Interviewer: The target is an archaeal KaiC domain-containing protein: MGDSSGNPNASSRTPTGIPGLDKLLTGGLPKNRTILLSGGPGTGKTILSSQYLVNGILDYEETGVYVSLDENKQHVFEEMLDFGWDFQDLENNKKLIFLEASPIRYLPAEIKVGKLTVGRKEFSMATLIEMIKTSVREIGAKRIVVDPVTTLVFQYEGVAAQRNALVELMEALADTGATCLITTELRRPGFERSLDYEEYLAHGVILLQQLQVGKSLLRVIQVEKMRKTPLDNQPRPYRITDTGIEVFPRESVL

The starting design is a 64-residue minibinder: SDFDDFDLTPDQEAVLEVFAEAVEGKEFTEEEQEKLENALYLLAQNAENFSDESIVEIAKKILQ

Folding the sequences together gives this model.
């Protein structure tokens, strides 16, 4: 079916399976690339990212790795059940690996392991990268989500260190060969904003916003950038329903 | 056991035991010790996802 879409690179796309979205992406995300999903609170970044992985597993037979940098597994799994997505079942069947990488500690106080002391810890990017790579190898993952990288970047002081940490992560993601989404917080809503360096480094940028239009709050999705992709980069309305995100690719926002 | 004073899961206890065996009798610089301690914390958070062999291999790669 890919050849009938009219997309000259159909074999090079990873379909999201999210209603209406792949029409904005010329059939899907560029295969084997890392795409930034940016948005503020309540815009549905976690929902979209989760839907991407679930659709991969259920509709495209592509396993996935979910990396959570600020929420625990139980909370995410409970939230996703509201959409009918049973992450626990997917994980039990080796279709998904869920990695908890929050800097918030869940171990008891200090524990001695030989000469080592487990307790007050700094975040280990190297360990996160090796856990991701190992997980991808173990289940043959084709899709990765890292949600959100904002938490990771704030582990580092100064713009240079933050940039280097992001580059290191994005290089590791590229090495896996998976098609990846990384999420970040949008600090300034609206249509006029400067790109952050995360957005400059990514192969593409998808933006989720809630914007005041007259007296209504409107959810708007926009593909701002996607290398090697002929784009419909107009802002389009979307909704969050009990079955996930639905994009209306032929409707105008204004 | 040494871990009875803590509310650890069986998978977390297994990770800690694997590390204890892997580091037994070895000397580490202060930097290597910090790397292993940071790695162990994150690995324990994800204990159900990794085999004993994977835990050891990750620890070795962190020290390289």
């Amino acid at each position: 079916m890919g050849d009938s879409s009219g997309n000259p690179n159909a074999s090079s796309r990873t379909p999201t399976g999210i209603p209406g979205l792949d029409k904005l992406l010329t059939g899907g995300l560029p295969k084997n690339r890392t795409i930034l999903l940016s948005g503020g609170p309540g815009t549905g970044k976690t929902i979209l990212s989760s839907q991407y992985l679930v659709n991969g597993i259920l509709d495209y037979e592509e396993t996935g790795v979910y990396v959570s940098l600020d929420e625990n597994k139980q909370h995410v799994f409970e939230e996703m059940l509201d959409f009918g997505w049973d992450f626990q079942d997917l994980e039990n069947n080796k279709k998904l690996i869920f990695l908890e990488a929050s800097p918030i500690r869940y171990l008891p106080a200090e524990i001695k392991v030989g000469k080592l002391t487990v307790g007050r810890k700094e975040f280990s990017m190297a360990t996160l990268i090796e856990m991701i790579k190992t997980s991808v190898r173990e289940i043959g993952a084709k899709r990765i989500v890292v949600d959100p990288v904002t938490t990771l970047v704030f582990q580092y002081e100064g713009v240079a260190a933050q940039r280097n940490a992001l580059v290191e992560l994005m290089e590791a993601l590229a090495d896996t060969g998976a098609t990846c989404l990384i999420t970040t917080e949008l600090r300034r809503p609206g249509f006029e904003r400067s790109l952050d360096y995360e957005e400059y480094l990514a192969h593409g940028v998808i933006l989720l916003q809630q914007l005041q239009v007259g007296k209504s709050l409107l959810r708007v999705i926009q593909v701002e950038k996607m290398r090697k992709t002929p784009l419909d980069n107009q802002p389009r309305p979307y909704r969050i329903t009990d079955t996930g995100i639905e994009v209306f690719p032929r409707e105008s926002v204004l | 056991s040494d871990f009875d004073d803590f509310d650890l899961t069986p998978d977390q206890e297994a990770v800690l035991e694997v590390f204890a065996e892997a580091v037994e009798g070895k000397e580490f610089t202060e930097e290597e010790q910090e790397k292993l301690e940071n790695a162990l914390y994150l690995l324990a958070q994800n204990a159900e996802n990794f085999s004993d062999e994977s835990i050891v291999e990750i620890a070795k790669k962190i020290l390289q």

How does it sit?

Designer: Its second helix carries most of the interface, running from target Leu116 past Leu107 and Met131 to Phe98. Its opening loop rests on target Ile111, and its third helix meets the target helix bearing Thr127 and Met131. Every structure and binding outcome here is computed, not measured.

Interviewer: Tell me whether Gln33→Glu + Ala44→Ile gains or loses predicted affinity.

Designer: It gains, and becomes the running best. Glu33 stays against target Leu116 but gives up a hydrogen bond to the Lys115 backbone. Ile44 offers target Leu107 more hydrophobic surface than alanine, which may help, though neither substitution is tested alone.

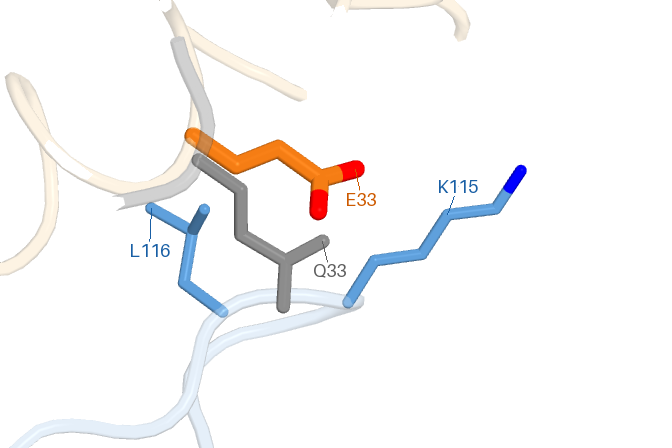
Gln33→Glu near target Lys115 and Leu116, with the old side chain gray, the new orange and target residues blue. Throughout, dashed lines are the polar contacts of just the one model drawn; the discussion ignores those that don't recur across predictions.

Interviewer: Might Leu16→Arg + Ser54→Gly + Ile62→Thr make a weaker binder?

Designer: Yes, far weaker by prediction, with no reliable placement on the target. In the running best, Leu16 touches target Ile111, Ile62 touches Ala126 and Thr127, and Ser54 only grazes the surface. Making hydrophobic contacts polar could be costly, as could glycine in a helix.

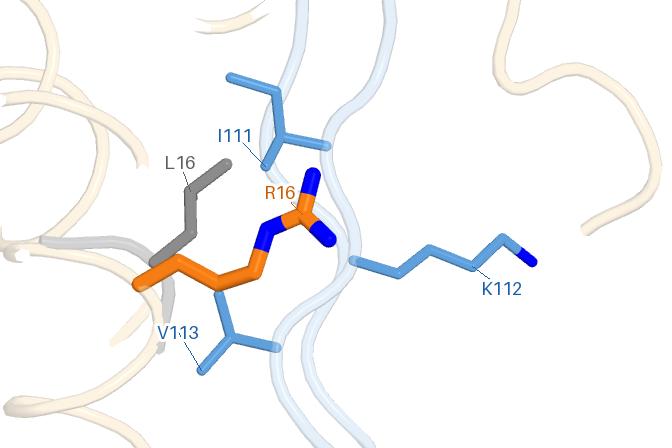
Leu16→Arg beside target Ile111, Lys112 and Val113.

Interviewer: Is predicted binding worse or better with Glu48→Arg + Asn49→Gly?

Designer: Worse. Reversing the charge at 48 removes a salt bridge to target Lys73. Gly49 loses asparagine's hydrogen bond to the target's Phe98 backbone and its packing against Ile97 and Leu99. Either loss could matter.

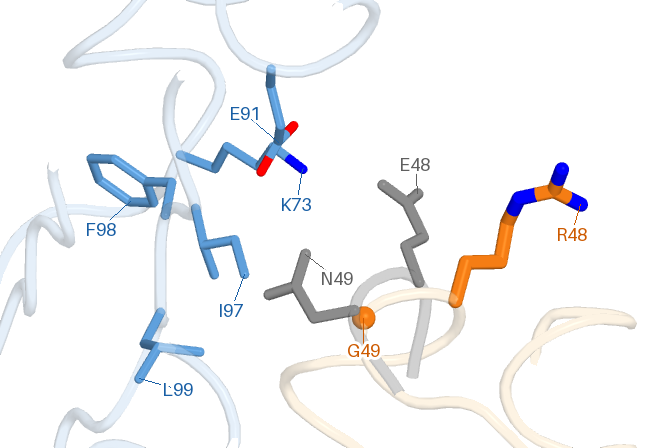
Glu48→Arg + Asn49→Gly near target Lys73, Ile97 and Phe98.

Interviewer: Does Phe6→Leu + Ala39→Leu + Leu42→Tyr gain or lose affinity?

Designer: It is predicted to lose heavily. Leu6 slips off the target's Ile111 loop, while Leu39 still meets target Thr127. Tyr42 loses leucine's contacts with target Phe123 and Ser124, and binder Leu43 leaves Met131. Added bulk may crowd the central helix.

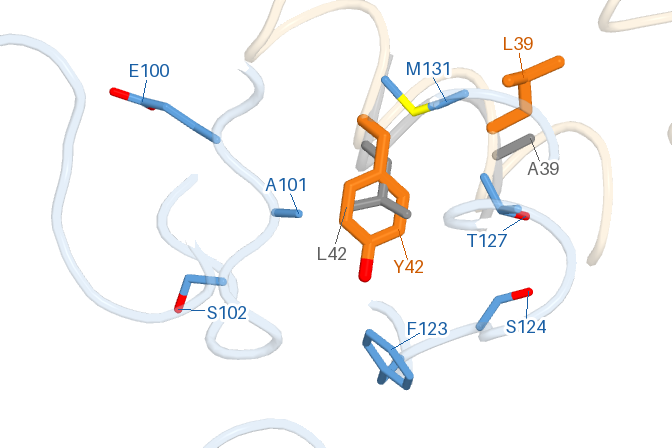
Ala39→Leu + Leu42→Tyr among target Phe123, Thr127 and Met131.

Interviewer: I wonder whether Tyr41→Asn + Asn49→Trp weakens binding.

Designer: It does, greatly, in the prediction. Asn41 finds backbone hydrogen bonds at target Gly119 and Arg120, but loses tyrosine's bond to Arg105 and its packing on Leu107. Trp49 touches target Glu91 and Ile97 without bonding to Phe98. The new contacts apparently cannot replace the old.

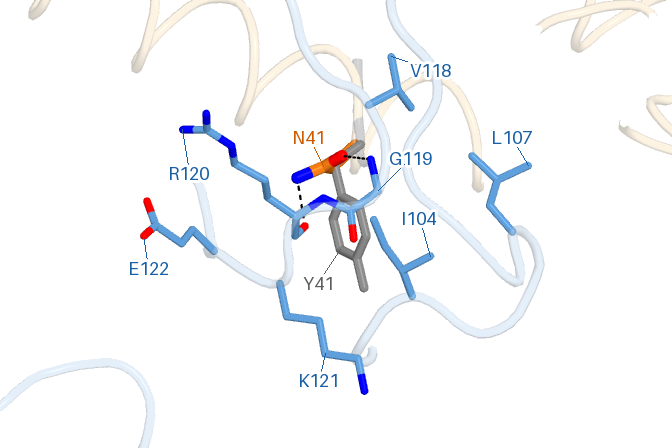
Tyr41→Asn near target Leu107, Gly119 and Arg120.

Interviewer: Worse or better with Glu37→Asn + Leu42→Gln?

Designer: Neither; predicted binding is about the same, so the running best stays. Asn37 loses the salt bridge to target Lys121 and the bond to the Thr117 backbone. Gln42 leaves target Ala101 and Met131, but keeps Phe123 and hydrogen-bonds to the Ser124 backbone. A slender polar side chain seems acceptable there.

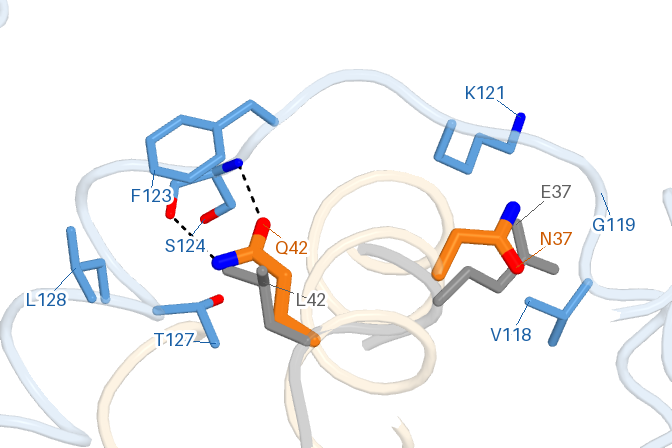
Glu37→Asn + Leu42→Gln near target Lys121, Phe123 and Ser124.

Interviewer: Tell me which way Phe6→Tyr + Lys61→Ala moves affinity.

Designer: Predicted affinity hardly moves, and neither is kept. Tyr6 holds target Ile111 and trades contact with Pro108 and Ala109 for a hydrogen bond to the Lys112 backbone. Ala61 still touches target Glu130, without placing a positive charge near Arg137.

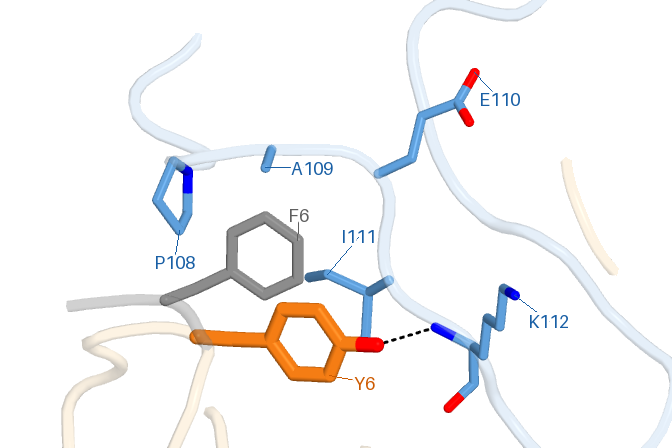
Phe6→Tyr beside target Pro108, Ile111 and Lys112.

Interviewer: Would Gln45→Met + Glu48→Asp give a weaker binder?

Designer: Not weaker, just roughly equivalent in the model. Gln45 only brushes the target, whereas Met45 rests against its Arg105. Asp48 preserves the salt bridge to target Lys73, suggesting that either acid serves.

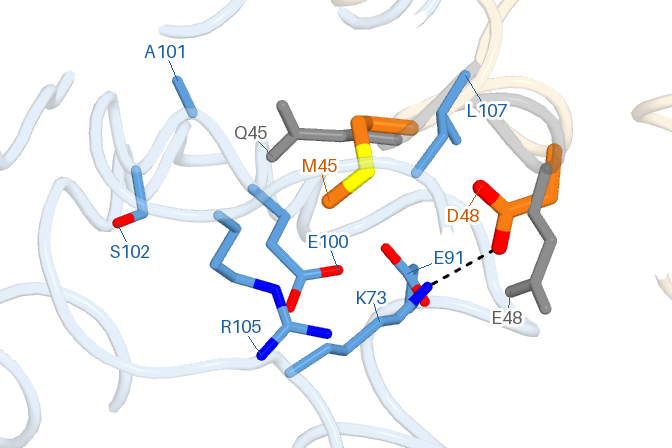
Gln45→Met + Glu48→Asp near target Lys73, Glu91 and Arg105.

Interviewer: Is binding worse or better with Leu8→Gln + Glu37→Leu + Phe50→Arg?

Designer: Much worse, as predicted. Gln8 loses a faint contact with target Ile111, and Leu37 trades glutamate's polar links for target Val118. Arg50 hydrogen-bonds to target Thr134 and Ser135 but abandons Leu99. Since the Asn37 design tolerates losing those links, I suspect the charge placed on a hydrophobic patch at 50.

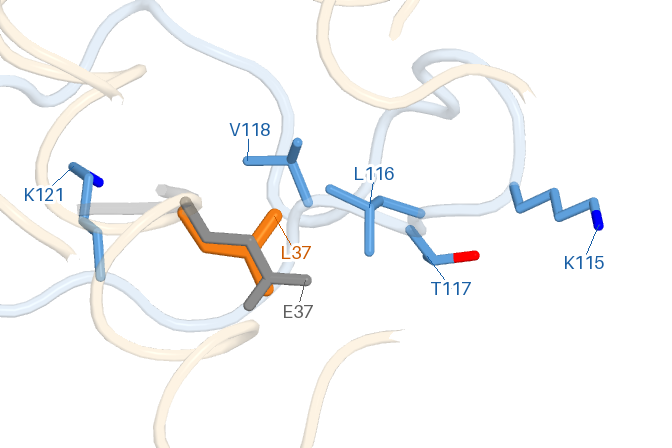
Glu37→Leu near target Thr117, Val118 and Lys121.

Interviewer: Does Phe6→Val + Leu43→Val + Phe50→Tyr gain or lose?

Designer: It loses a great deal of predicted affinity. Val6 keeps only target Ile111, and Val43 still touches target Met131, though valine suits helices less than leucine. Tyr50 hydrogen-bonds to target Ser135 and the Met131 backbone but, like arginine, leaves Leu99. Its hydroxyl may draw the ring out of place.

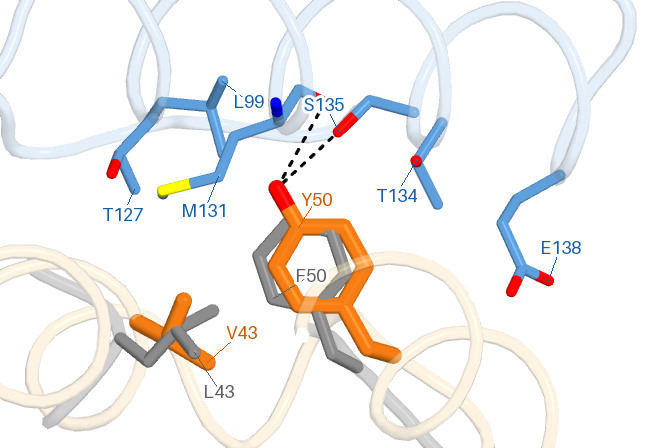
Leu43→Val + Phe50→Tyr near target Leu99, Met131 and Ser135.

Interviewer: Could you say whether Glu33→Asp + Leu42→Tyr + Phe50→Tyr weakens binding?

Designer: Yes, sharply, by prediction. The shorter Asp33 scarcely reaches target Leu116. Tyr42 again misses target Phe123 and Ser124, and Tyr50 again misses Leu99. Both tyrosines are suspects, though neither appears on its own.

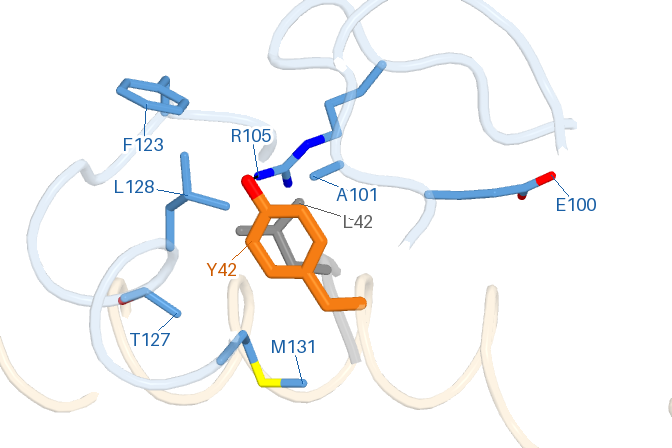
Leu42→Tyr among target Ala101, Phe123, Thr127 and Met131.

Interviewer: Is Phe6→His + Leu8→Val worse or better?

Designer: Neither, in the prediction. His6 has no lasting hold on the target's Pro108 to Ile111 stretch, and Val8 grazes it much as leucine does. Phenylalanine's packing there looks dispensable.

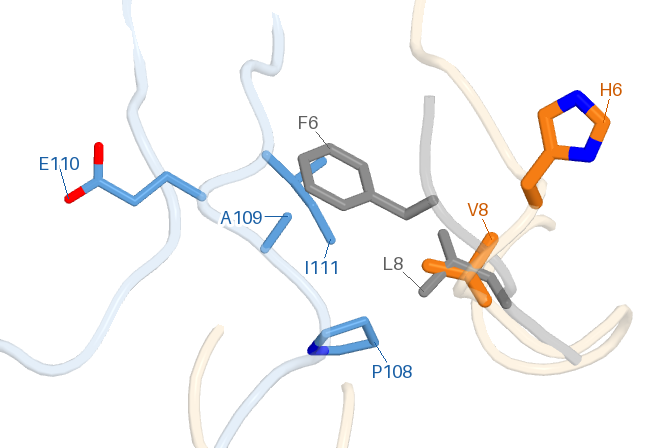
Phe6→His + Leu8→Val beside target Pro108 and Ile111.

Interviewer: Tell me whether Asp2→Glu + Leu16→Phe + Asn49→Asp gains or loses affinity.

Designer: It loses predicted affinity. Position 2 remains marginal, and Phe16 extends from target Ile111 to Val113 and Val118. Asp49, however, loses the Phe98 backbone bond and brings negative charge near target Glu91. Lacking asparagine's side-chain hydrogen-bond donor, it is the likelier cause.

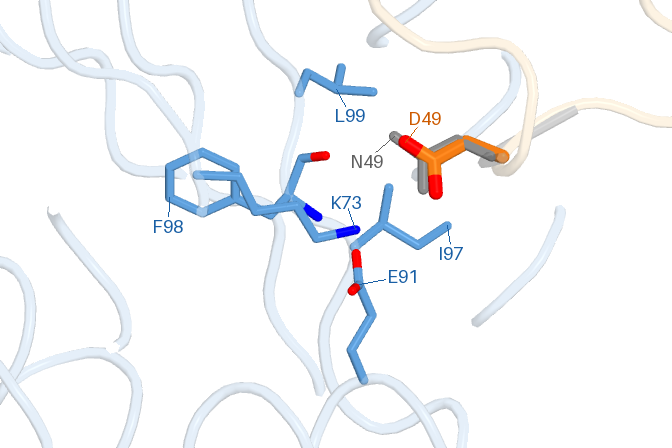
Asn49→Asp near target Glu91, Ile97 and Phe98.

Interviewer: Might Phe6→Asn + Glu37→Ser be a weaker binder?

Designer: No, about equivalent as modelled. Asn6 lets go of the target loop, while binder Phe3 picks up its Pro108. Ser37 loses the salt bridge to target Lys121 and only skims Thr117 and Val118. Both positions seem forgiving.

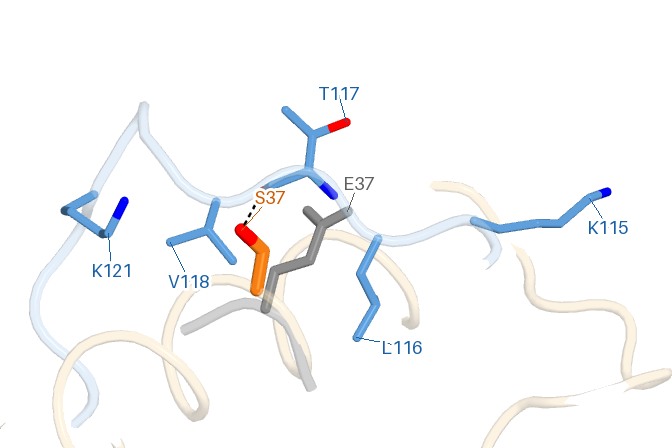
Glu37→Ser near target Thr117, Val118 and Lys121.

Interviewer: Is predicted binding worse or better with Phe6→Tyr + Leu40→Ile + Ser54→Gln?

Designer: Better, and this becomes the running best. Tyr6 lies against target Pro108 and Ile111, and Ile40 keeps leucine's contact with Val118. Where serine hardly reaches, the longer Gln54 packs against target Thr134 and hydrogen-bonds to Glu138. That is a plausible source of the gain, but the substitutions arrive together.

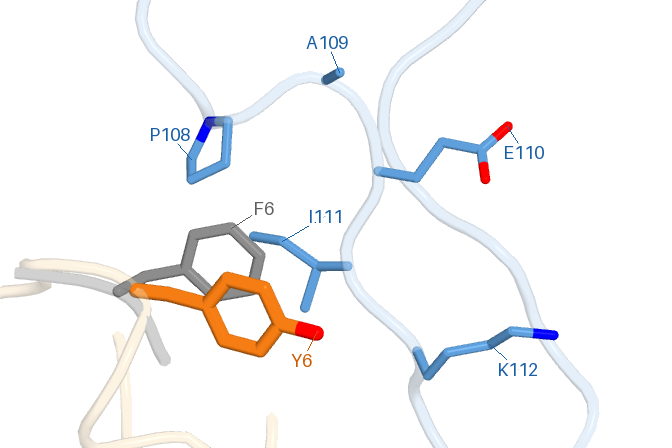
Phe6→Tyr beside target Pro108, Ala109 and Ile111.

Interviewer: Which design is best overall?

Designer: That last one, predicted to bind better than the start, with a confidently modelled interface. It carries Phe6→Tyr + Gln33→Glu + Leu40→Ile + Ala44→Ile + Ser54→Gln.

Its sequence is: SDFDDYDLTPDQEAVLEVFAEAVEGKEFTEEEEEKLENAIYLLIQNAENFSDEQIVEIAKKILQ

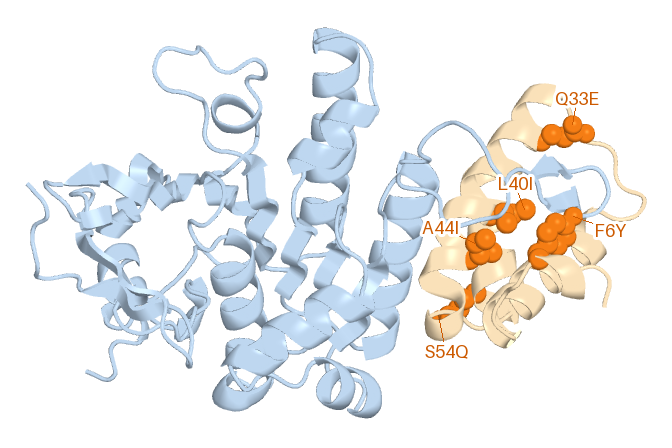
The final complex, with the target pale blue, the binder pale orange and side chains that differ from the start as orange spheres.

Interviewer: What does this target want from a binder?

Designer: The predictions favor a hydrophobic core edged with well-placed polar groups, though the evidence comes from combined substitutions. Binder Leu42, Leu43 and Phe50 gather around target Met131, with Phe50 reaching Leu99. Tyr41 and Ile44 cover target Leu107, and Ile40 meets Val118. At the edges, the models favor asparagine at 49 for the target's Phe98 backbone, an acid at 48 for Lys73, and perhaps glutamine at 54 for Glu138. Binder positions 6 and 37 allow considerable variety.

They argue against tyrosine at 42, tyrosine or arginine at 50, and replacing Tyr41 or Asn49, and suggest keeping 16 and 62 hydrophobic. Above all, they discourage trading core packing at 41 or 50 for extra hydrogen bonds.